How does a small protein grip a surface where greasy side chains sit among charged ones? This site on GTP cyclohydrolase 1 from Desulforamulus reducens mixes isoleucines and aromatic rings with an acidic loop and a helix bearing both charges. A binder has to cover the nonpolar parts without stranding a charge away from water.

The target sequence: MFDLPKIEKAVKMILEAIGEDPNREGLEETPARVARMYQEIFAGLGEDPEEHLGKTFSEEHEEMVIVKDIRLFSMCEHHLIPFIGKAHVCYIPRNGNVTGLSKLARLVNGYARRPQLQERLTKQIADAIMKRLNPYGVVVVVEAEHLCMSMRGVRSPGARTVTSAVRGIFKKNEASRAEAMSLIMKS

The starting binder, a helical protein of 78 residues: NELEEEVEEFERDVEEYAESDEDISEDDLSYLRRQFYSAIDKLEELSEDDDDDELYNKLSYIVIKLLGLIIELKRRRQ

Predicted starting complex, target first:
């Protein structure tokens, strides 16, 4: 549960520590705004994102399901600076067990709304899908821009970091994994 | 052995249908779908045992090729 007064106090302390006046006109409401913002952007800490996949449905399906371009917004746990990007999910359904786009988007964002590492976020999505849908296999790809790099301009504004997680039939052979990635990106 | 013979059959299916440039019948697609699910089930059986042998790797690659083939052939028919 979020302690909004505690977050407000901490933000005031940070402003003082960097040499600002938290009582100046532009900053006097900033602690309250940050506290409310953190309540929103860290809302994933209070939920179990797997629950978004709690009801699946069986139906006739394609042999491979691909859901691309799921928007995500997260906070890098190293500095609490955002990374922003997309998730792509591909799985091979078993017994027609599929889920909808909106449920996959909620899963992704449930894990994203936490202090995160991009690689951990990618793995958590893949593991949740394996557990709740029991597919023959899953591939999750996350591509994101890390704003700490963009803000400093040290590396290249707009650079994207790509992470992937593979499970099930895709996981044990590098040649087979590469072929699966090719199929996913082409469709 | 029986599994090796089945893997060789899957391999022939991939090679035969991958090189076809003609329209594929609905019966052919149904056959390939059955072979795909048969192959993937056998791959899971191997992964429950020792998962580092050469047969597992070969079957894993074939399963992915069968999937890609089915997707490609369905696209051609549209």
């Amino acid at each position: 549960m979020f302690d909004l007064p505690k977050i407000e106090k901490a933000v005031k302390m940070i402003l003082e520590a960097i040499g600002e006046d938290p009582n100046r006109e532009g900053l006097e409401e900033t602690p309250a705004r940050v506290a409310r913002m953190y309540q929103e952007i860290f809302a994933g800490l209070g939920e179990d994102p797997e629950e978004h996949l709690g009801k699946t449905f069986s139906e006739e399906h394609e042999e491979m399901v691909i859901v691309k371009d799921i928007r995500l917004f997260s906070m890098c746990e190293h500095h609490l600076i955002p990374f922003i990007g997309k998730a792509h999910v591909c799985y091979i359904p078993r017994n027609g067990n599929v889920t909808g786009l909106s449920k996959l988007a909620r899963l992704v964002n449930g894990y994203a709304r936490r202090p995160q590492l991009q690689e951990r976020l990618t793995k958590q999505i893949a593991d949740a899908i394996m557990k709740r849908l029991n597919p023959y296999g899953v591939v999750v790809v996350v591509e994101a821009e890390h704003l700490c790099m963009s803000m400093r301009g040290v590396r290249s504004p707009g650079a994207r970091t790509v992470t992937s997680a593979v499970r099930g039939i895709f996981k044990k052979n590098e040649a087979s994994r590469a072929e699966a990635m090719s199929l996913i990106m082409k469709s | 052995n029986e599994l090796e013979e089945e893997v060789e059959e899957f391999e022939r299916d991939v090679e035969e249908y991958a090189e076809s440039d003609e329209d594929i019948s609905e019966d052919d697609l149904s056959y390939l779908r059955r072979q795909f699910y048969s192959a993937i089930d056998k791959l899971e059986e191997l992964s429950e045992d020792d998962d580092d042998d050469e047969l597992y790797n070969k079957l894993s690659y074939i399963v992915i090729k069968l999937l890609g083939l089915i997707i490609e052939l369905k696209r051609r028919r549209q």

All structures and binding outcomes here are computed predictions, not measurements. Every swap is in the binder, and each mutant is compared with the working design, the best so far.

Would p.Ile40Met/p.Gly68Trp improve on the start? Ile40 rests against target Ile92, Tyr136 and Ile169, while Gly68 grazes target Leu183. No, the prediction is a setback. Met40 keeps the same partners and Trp68 reaches target Glu179, Leu183 and Lys186, but binder Tyr61 and Lys65 lose polar contacts. The bulky ring may displace its neighbors.

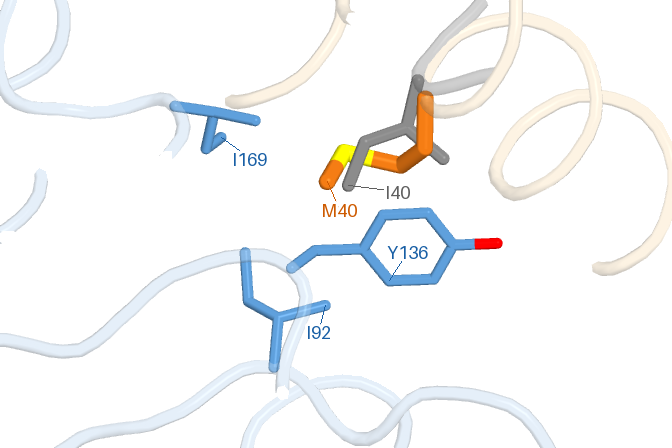
The p.Ile40Met swap beside target Ile92, Tyr136 and Ile169, with the old side chain gray, the new one orange and target residues blue. Throughout, dashed lines are the polar contacts of just the one model drawn; the text follows the consensus of the predictions, so the two can differ.

What does p.Asn57Thr/p.Lys65Arg do to binding? Asn57 hydrogen-bonds to target Asn173, and Lys65 forms a salt bridge with target Glu179. Predicted binding holds steady. Thr57 preserves the hydrogen bond while Arg65 loses the bridge, suggesting that this charge pair is dispensable.

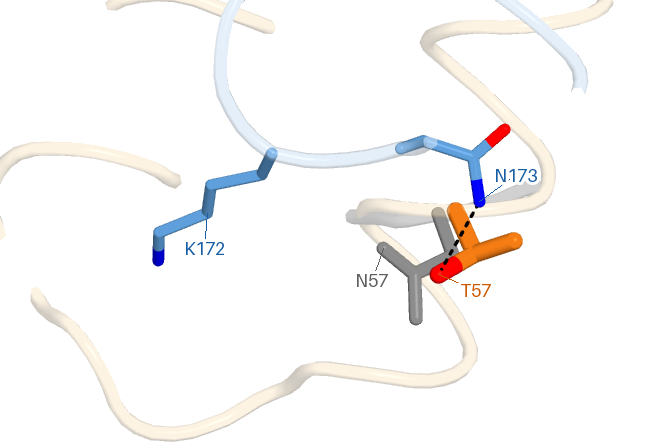
The p.Asn57Thr swap near target Lys172 and Asn173.

What is the net effect of p.Ser60Ile/p.Leu67Ser? Ser60 hydrogen-bonds to target Ser176, and Leu67 lies against target Glu63, Met64 and Ile92. A large predicted loss, with no reliable placement of the binder. Crowding at 60 or lost nonpolar contact at 67 could be responsible.

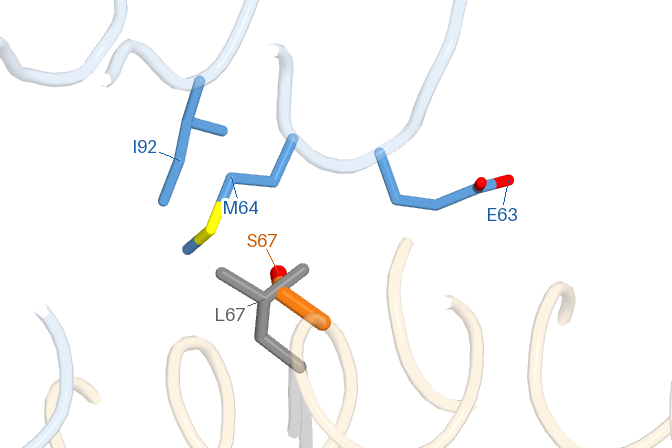
The p.Leu67Ser swap with target Glu63, Met64 and Ile92.

Does p.Glu6Ala/p.Asp51Glu hurt or help? Neither original residue, in helix 1 and a loop respectively, touches the target consistently. It does neither, by prediction. Glu51 reaches target Lys172, apparently too peripheral a contact to matter.

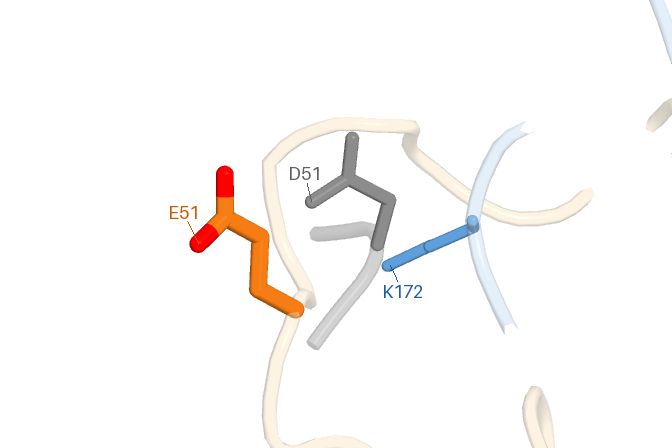
The p.Asp51Glu swap near target Lys172, with the old binder overlaid on the new pose.

Would p.Tyr37Val/p.Asp41Val make a better binder? On helix 2, Tyr37 leans on target Glu63 and Tyr136, and Asp41 hydrogen-bonds to that tyrosine. No, a computed setback. Both valines only brush target Tyr136, probably lacking the ring's reach and the carboxylate's hydrogen bond.

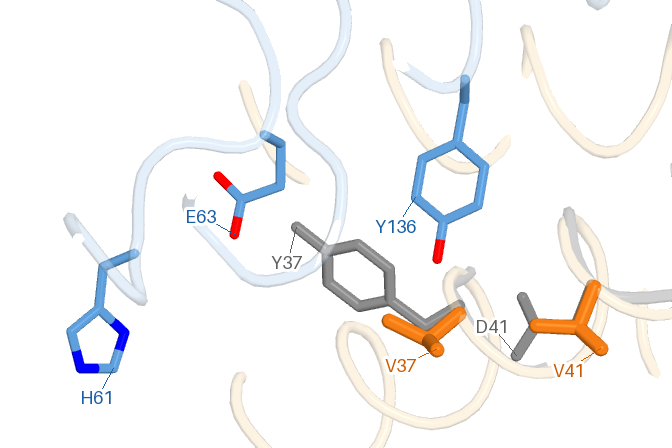
The p.Tyr37Val/p.Asp41Val swaps with target His61, Glu63 and Tyr136.

What does p.Ile40Met/p.Lys74Glu do to binding? Ile40 covers target Ile92, Tyr136 and Ile169, while Lys74 pairs with target Glu62 and Glu63. It greatly weakens predicted binding, leaving no trustworthy pose. Repulsion between Glu74 and the acidic loop is plausible, though Met40 may contribute.

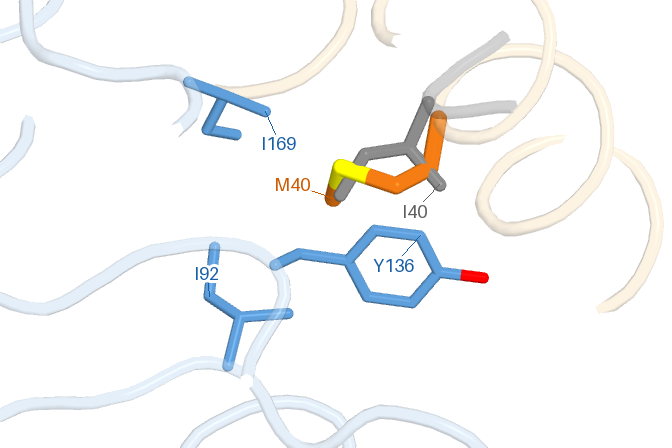
The p.Ile40Met swap among target Ile92, Tyr136 and Ile169.

What is the net effect of p.Ile40Lys/p.Leu67Ala? Both original residues touch target Ile92, with Ile40 also meeting target Tyr136 and Ile169, and Leu67 target Glu63 and Met64. A net gain in predicted binding, and this becomes the working design. Lys40 retains only target Tyr136, and Ala67 keeps target Glu63 and Met64. Binder Ser60 now settles against target Ile169 and Lys172, while binder Glu44 takes over from Asp41 in hydrogen-bonding to target Tyr136. Less bulk may let the helices reseat, but neither swap can be credited alone.

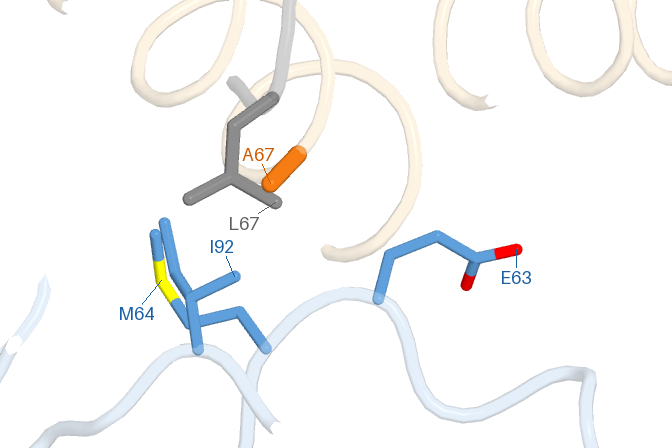
The p.Leu67Ala swap facing target Glu63, Met64 and Ile92.

Does p.Glu44Tyr/p.Tyr61Lys hurt or help? Glu44 bonds to target Arg94 and Tyr136, and Tyr61 lies over target Ala175 and Ser176. It hurts predicted binding badly, and no dependable pose emerges. Giving up a salt bridge and an aromatic contact together may loosen both binding helices.

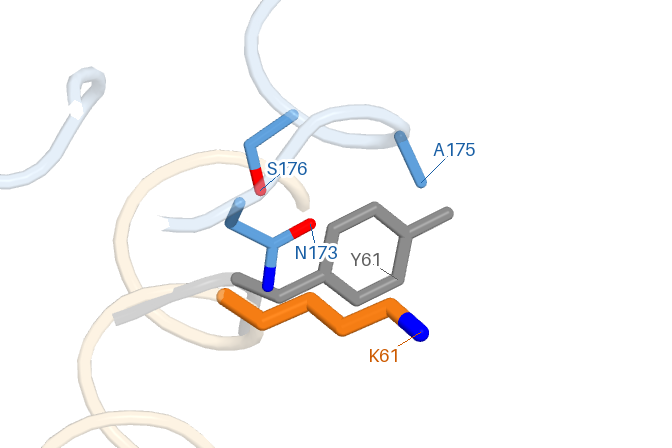
The p.Tyr61Lys swap near target Asn173, Ala175 and Ser176.

Would p.Tyr37Phe/p.Lys74Tyr improve the working design? Tyr37 now skims the acidic loop, where Lys74 bonds to target Glu63 and the backbone of target His61. No, a large predicted setback. Phe37 meets target Glu62, Tyr74 hardly reaches the loop, and binder Glu44 and Ser60 lose their recently gained contacts. A shift in seating may explain the damage.

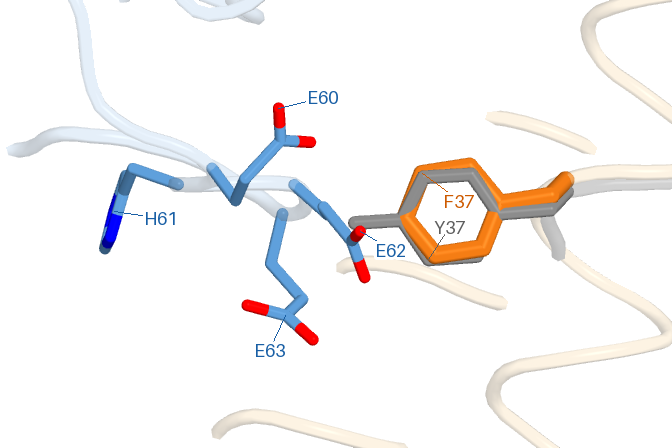
The p.Tyr37Phe swap along target Glu60, His61, Glu62 and Glu63.

What does p.Ser60Leu/p.Gly68Lys do to binding? Ser60 nestles against target Ile169 and Lys172, and Gly68 lightly touches target Met64, Glu179 and Leu183. Modelled binding weakens sharply, with no credible pose. These small residues may sit where larger ones cannot fit.

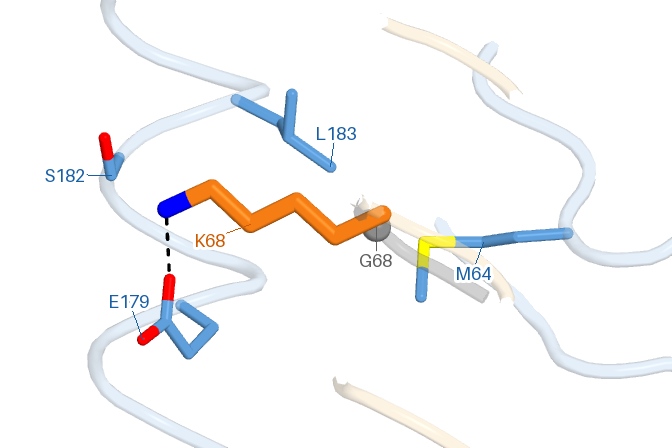
The p.Gly68Lys swap with target Met64, Glu179, Ser182 and Leu183.

What is the net effect of p.Lys40Leu/p.Lys65Asn? Lys40 lies against target Tyr136, and Lys65 pairs with target Glu179. A net loss in computed binding. Both replacements touch the same partners, but the salt bridge goes, as do binder Glu44's hydrogen bond and Ser60's packing. Since Arg65 loses the bridge harmlessly, those indirect changes may matter more.

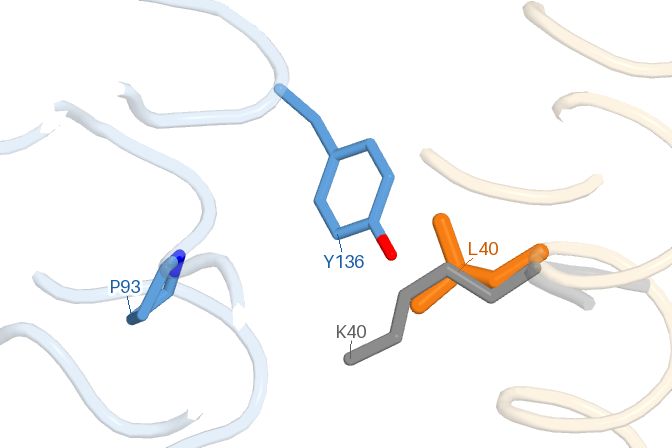
The p.Lys40Leu swap beside target Pro93 and Tyr136.

Does p.Asp13Ile/p.Ile71Tyr hurt or help? Asp13, in helix 1, has no steady target partner, while Ile71, in helix 3, touches target Ile66. It helps predicted binding, and both swaps are carried forward. Tyr71 meets the same residue and Ile13 still has no partner, so the contacts do not explain the gain.

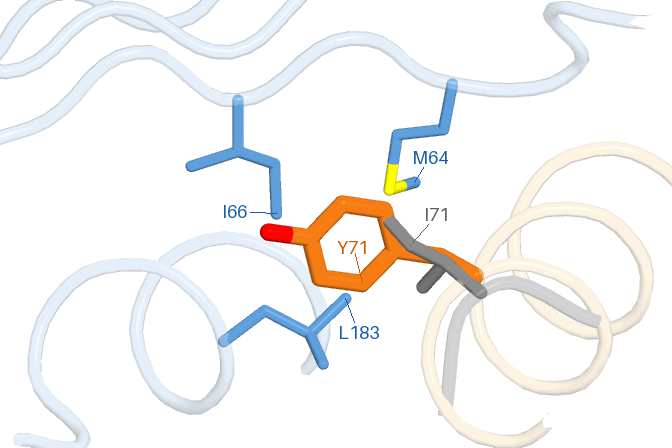
The p.Ile71Tyr swap near target Met64, Ile66 and Leu183.

Would p.Tyr56Asp/p.Arg75Lys be an upgrade? Tyr56 rests on target Lys172, and Arg75 makes no lasting contact. No, a modelled setback. Asp56 forms a salt bridge with that lysine, but binder Ile64 loses touch with target Ile92. An exposed charge pair may be worth less than a ring lying along the lysine's carbon chain.

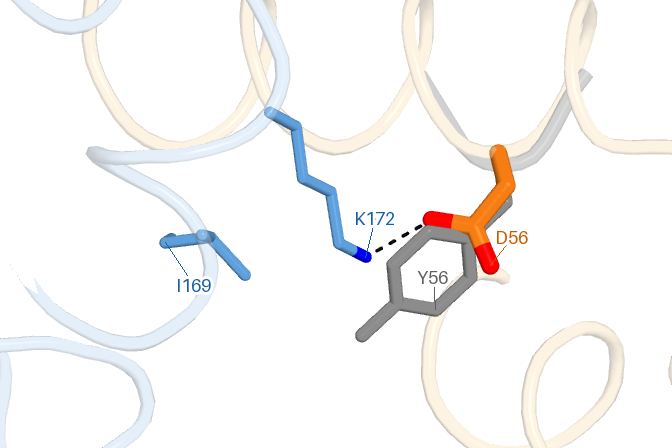
The p.Tyr56Asp swap with target Ile169 and Lys172.

What does p.Phe36Tyr/p.Lys74Arg do to binding? Phe36 presses on target Glu63, and Lys74 bonds to target His61 and Glu63. Nothing notable is predicted. Tyr36 adds a hydrogen bond to the backbone of target Glu62, and Arg74 keeps the salt bridge. Packing lost by binder Ile64, Ala67 and Ile70 may offset the addition.

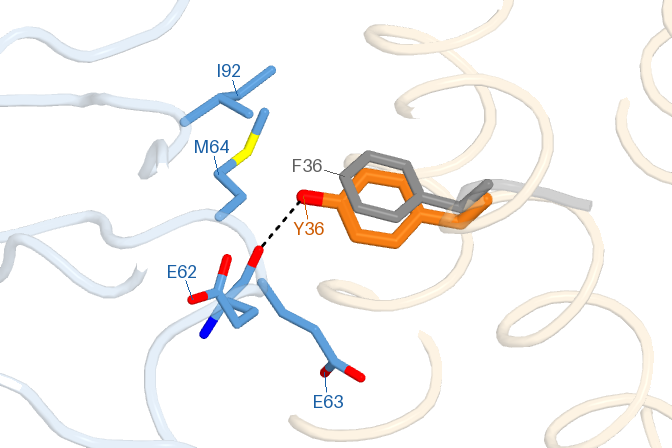
The p.Phe36Tyr swap beside target Glu62, Glu63, Met64 and Ile92.

What is the net effect of p.Lys65Tyr/p.Lys74Thr? These lysines form salt bridges with target Glu179 and Glu63, respectively. No net effect on expected binding. Tyr65 only grazes its partner and Thr74 has none, so neither bridge appears essential.

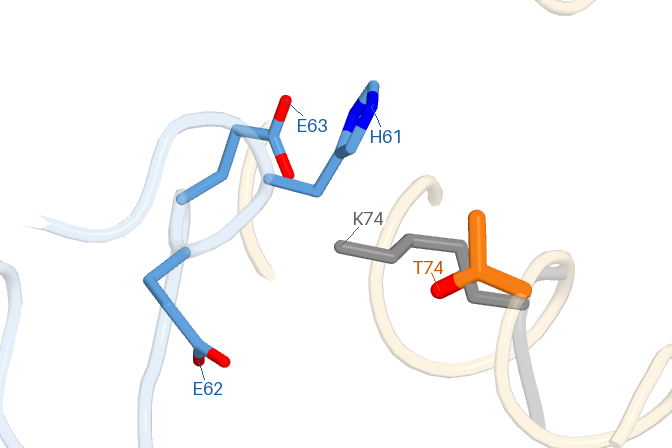
The p.Lys74Thr swap near target His61, Glu62 and Glu63.

Does p.Glu44Asp/p.Asn57Thr hurt or help? Glu44 bonds to target Arg94 and Tyr136, while Asn57 now just brushes target Lys172 and Asn173. It helps slightly in the prediction, and both swaps join the working design. Asp44 keeps both bonds and also presses against target Tyr136, Thr57 sits more fully on its two partners, and binder Val63 meets target Ile169. The fit may simply be snugger.

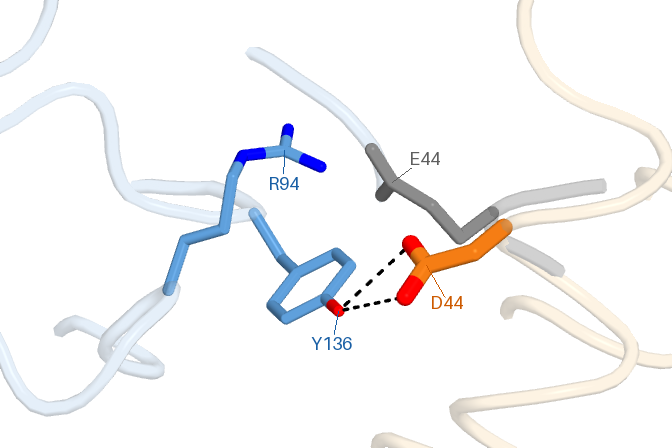
The p.Glu44Asp swap with target Arg94 and Tyr136.

Would p.Glu5Arg/p.Glu22Gly improve the working design? Neither Glu5 in helix 1 nor Glu22 in a loop has a steady target contact. No, the prediction is a lateral change. The replacements also stay off the target, probably explaining the indifference.

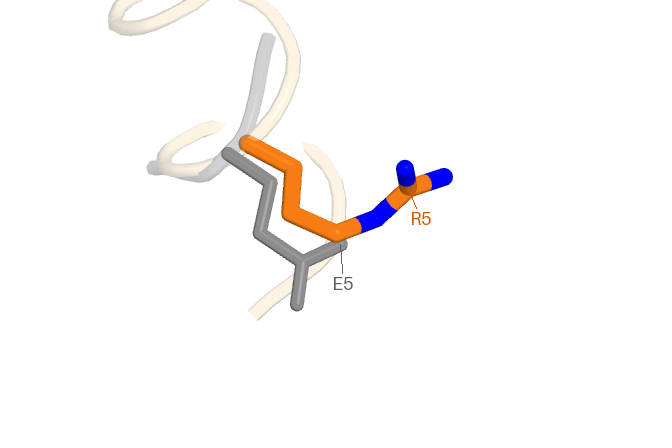
The p.Glu5Arg swap, with no target residue close enough to draw.

The best design overall is p.Asp13Ile/p.Ile40Lys/p.Glu44Asp/p.Asn57Thr/p.Leu67Ala/p.Ile71Tyr. It is predicted to bind far better than the start, with a confidently modelled interface.

Its sequence: NELEEEVEEFERIVEEYAESDEDISEDDLSYLRRQFYSAKDKLDELSEDDDDDELYTKLSYIVIKLAGLIYELKRRRQ

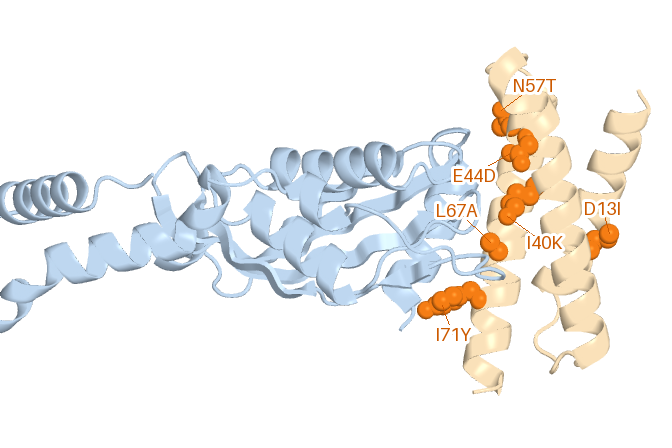
The final complex, with the target pale blue, the binder pale orange and side chains that differ from the start as orange spheres.

So what does this target want? The predictions favor an interface carried by binder helices 2 and 3. At its center, nonpolar Ile64 meets target Ile92, Ile169 and Phe170, with small residues nearby at binder positions 60, 67 and 68. Binder Lys40 and an acid at 44 engage target Tyr136, the acid also pairing with target Arg94. Aromatic rings at binder positions 36, 56, 61 and 71 cover target Glu63, Lys172, Ala175 and Ile66, respectively.

Because the swaps come in pairs, individual preferences remain inferences. Still, the predictions argue against bulk at binder positions 60 and 68, against replacing the tyrosines at 37, 56 and 61, and against glutamate or tyrosine at 74, where arginine and threonine are tolerated. They favor keeping the helices closely seated over collecting extra salt bridges.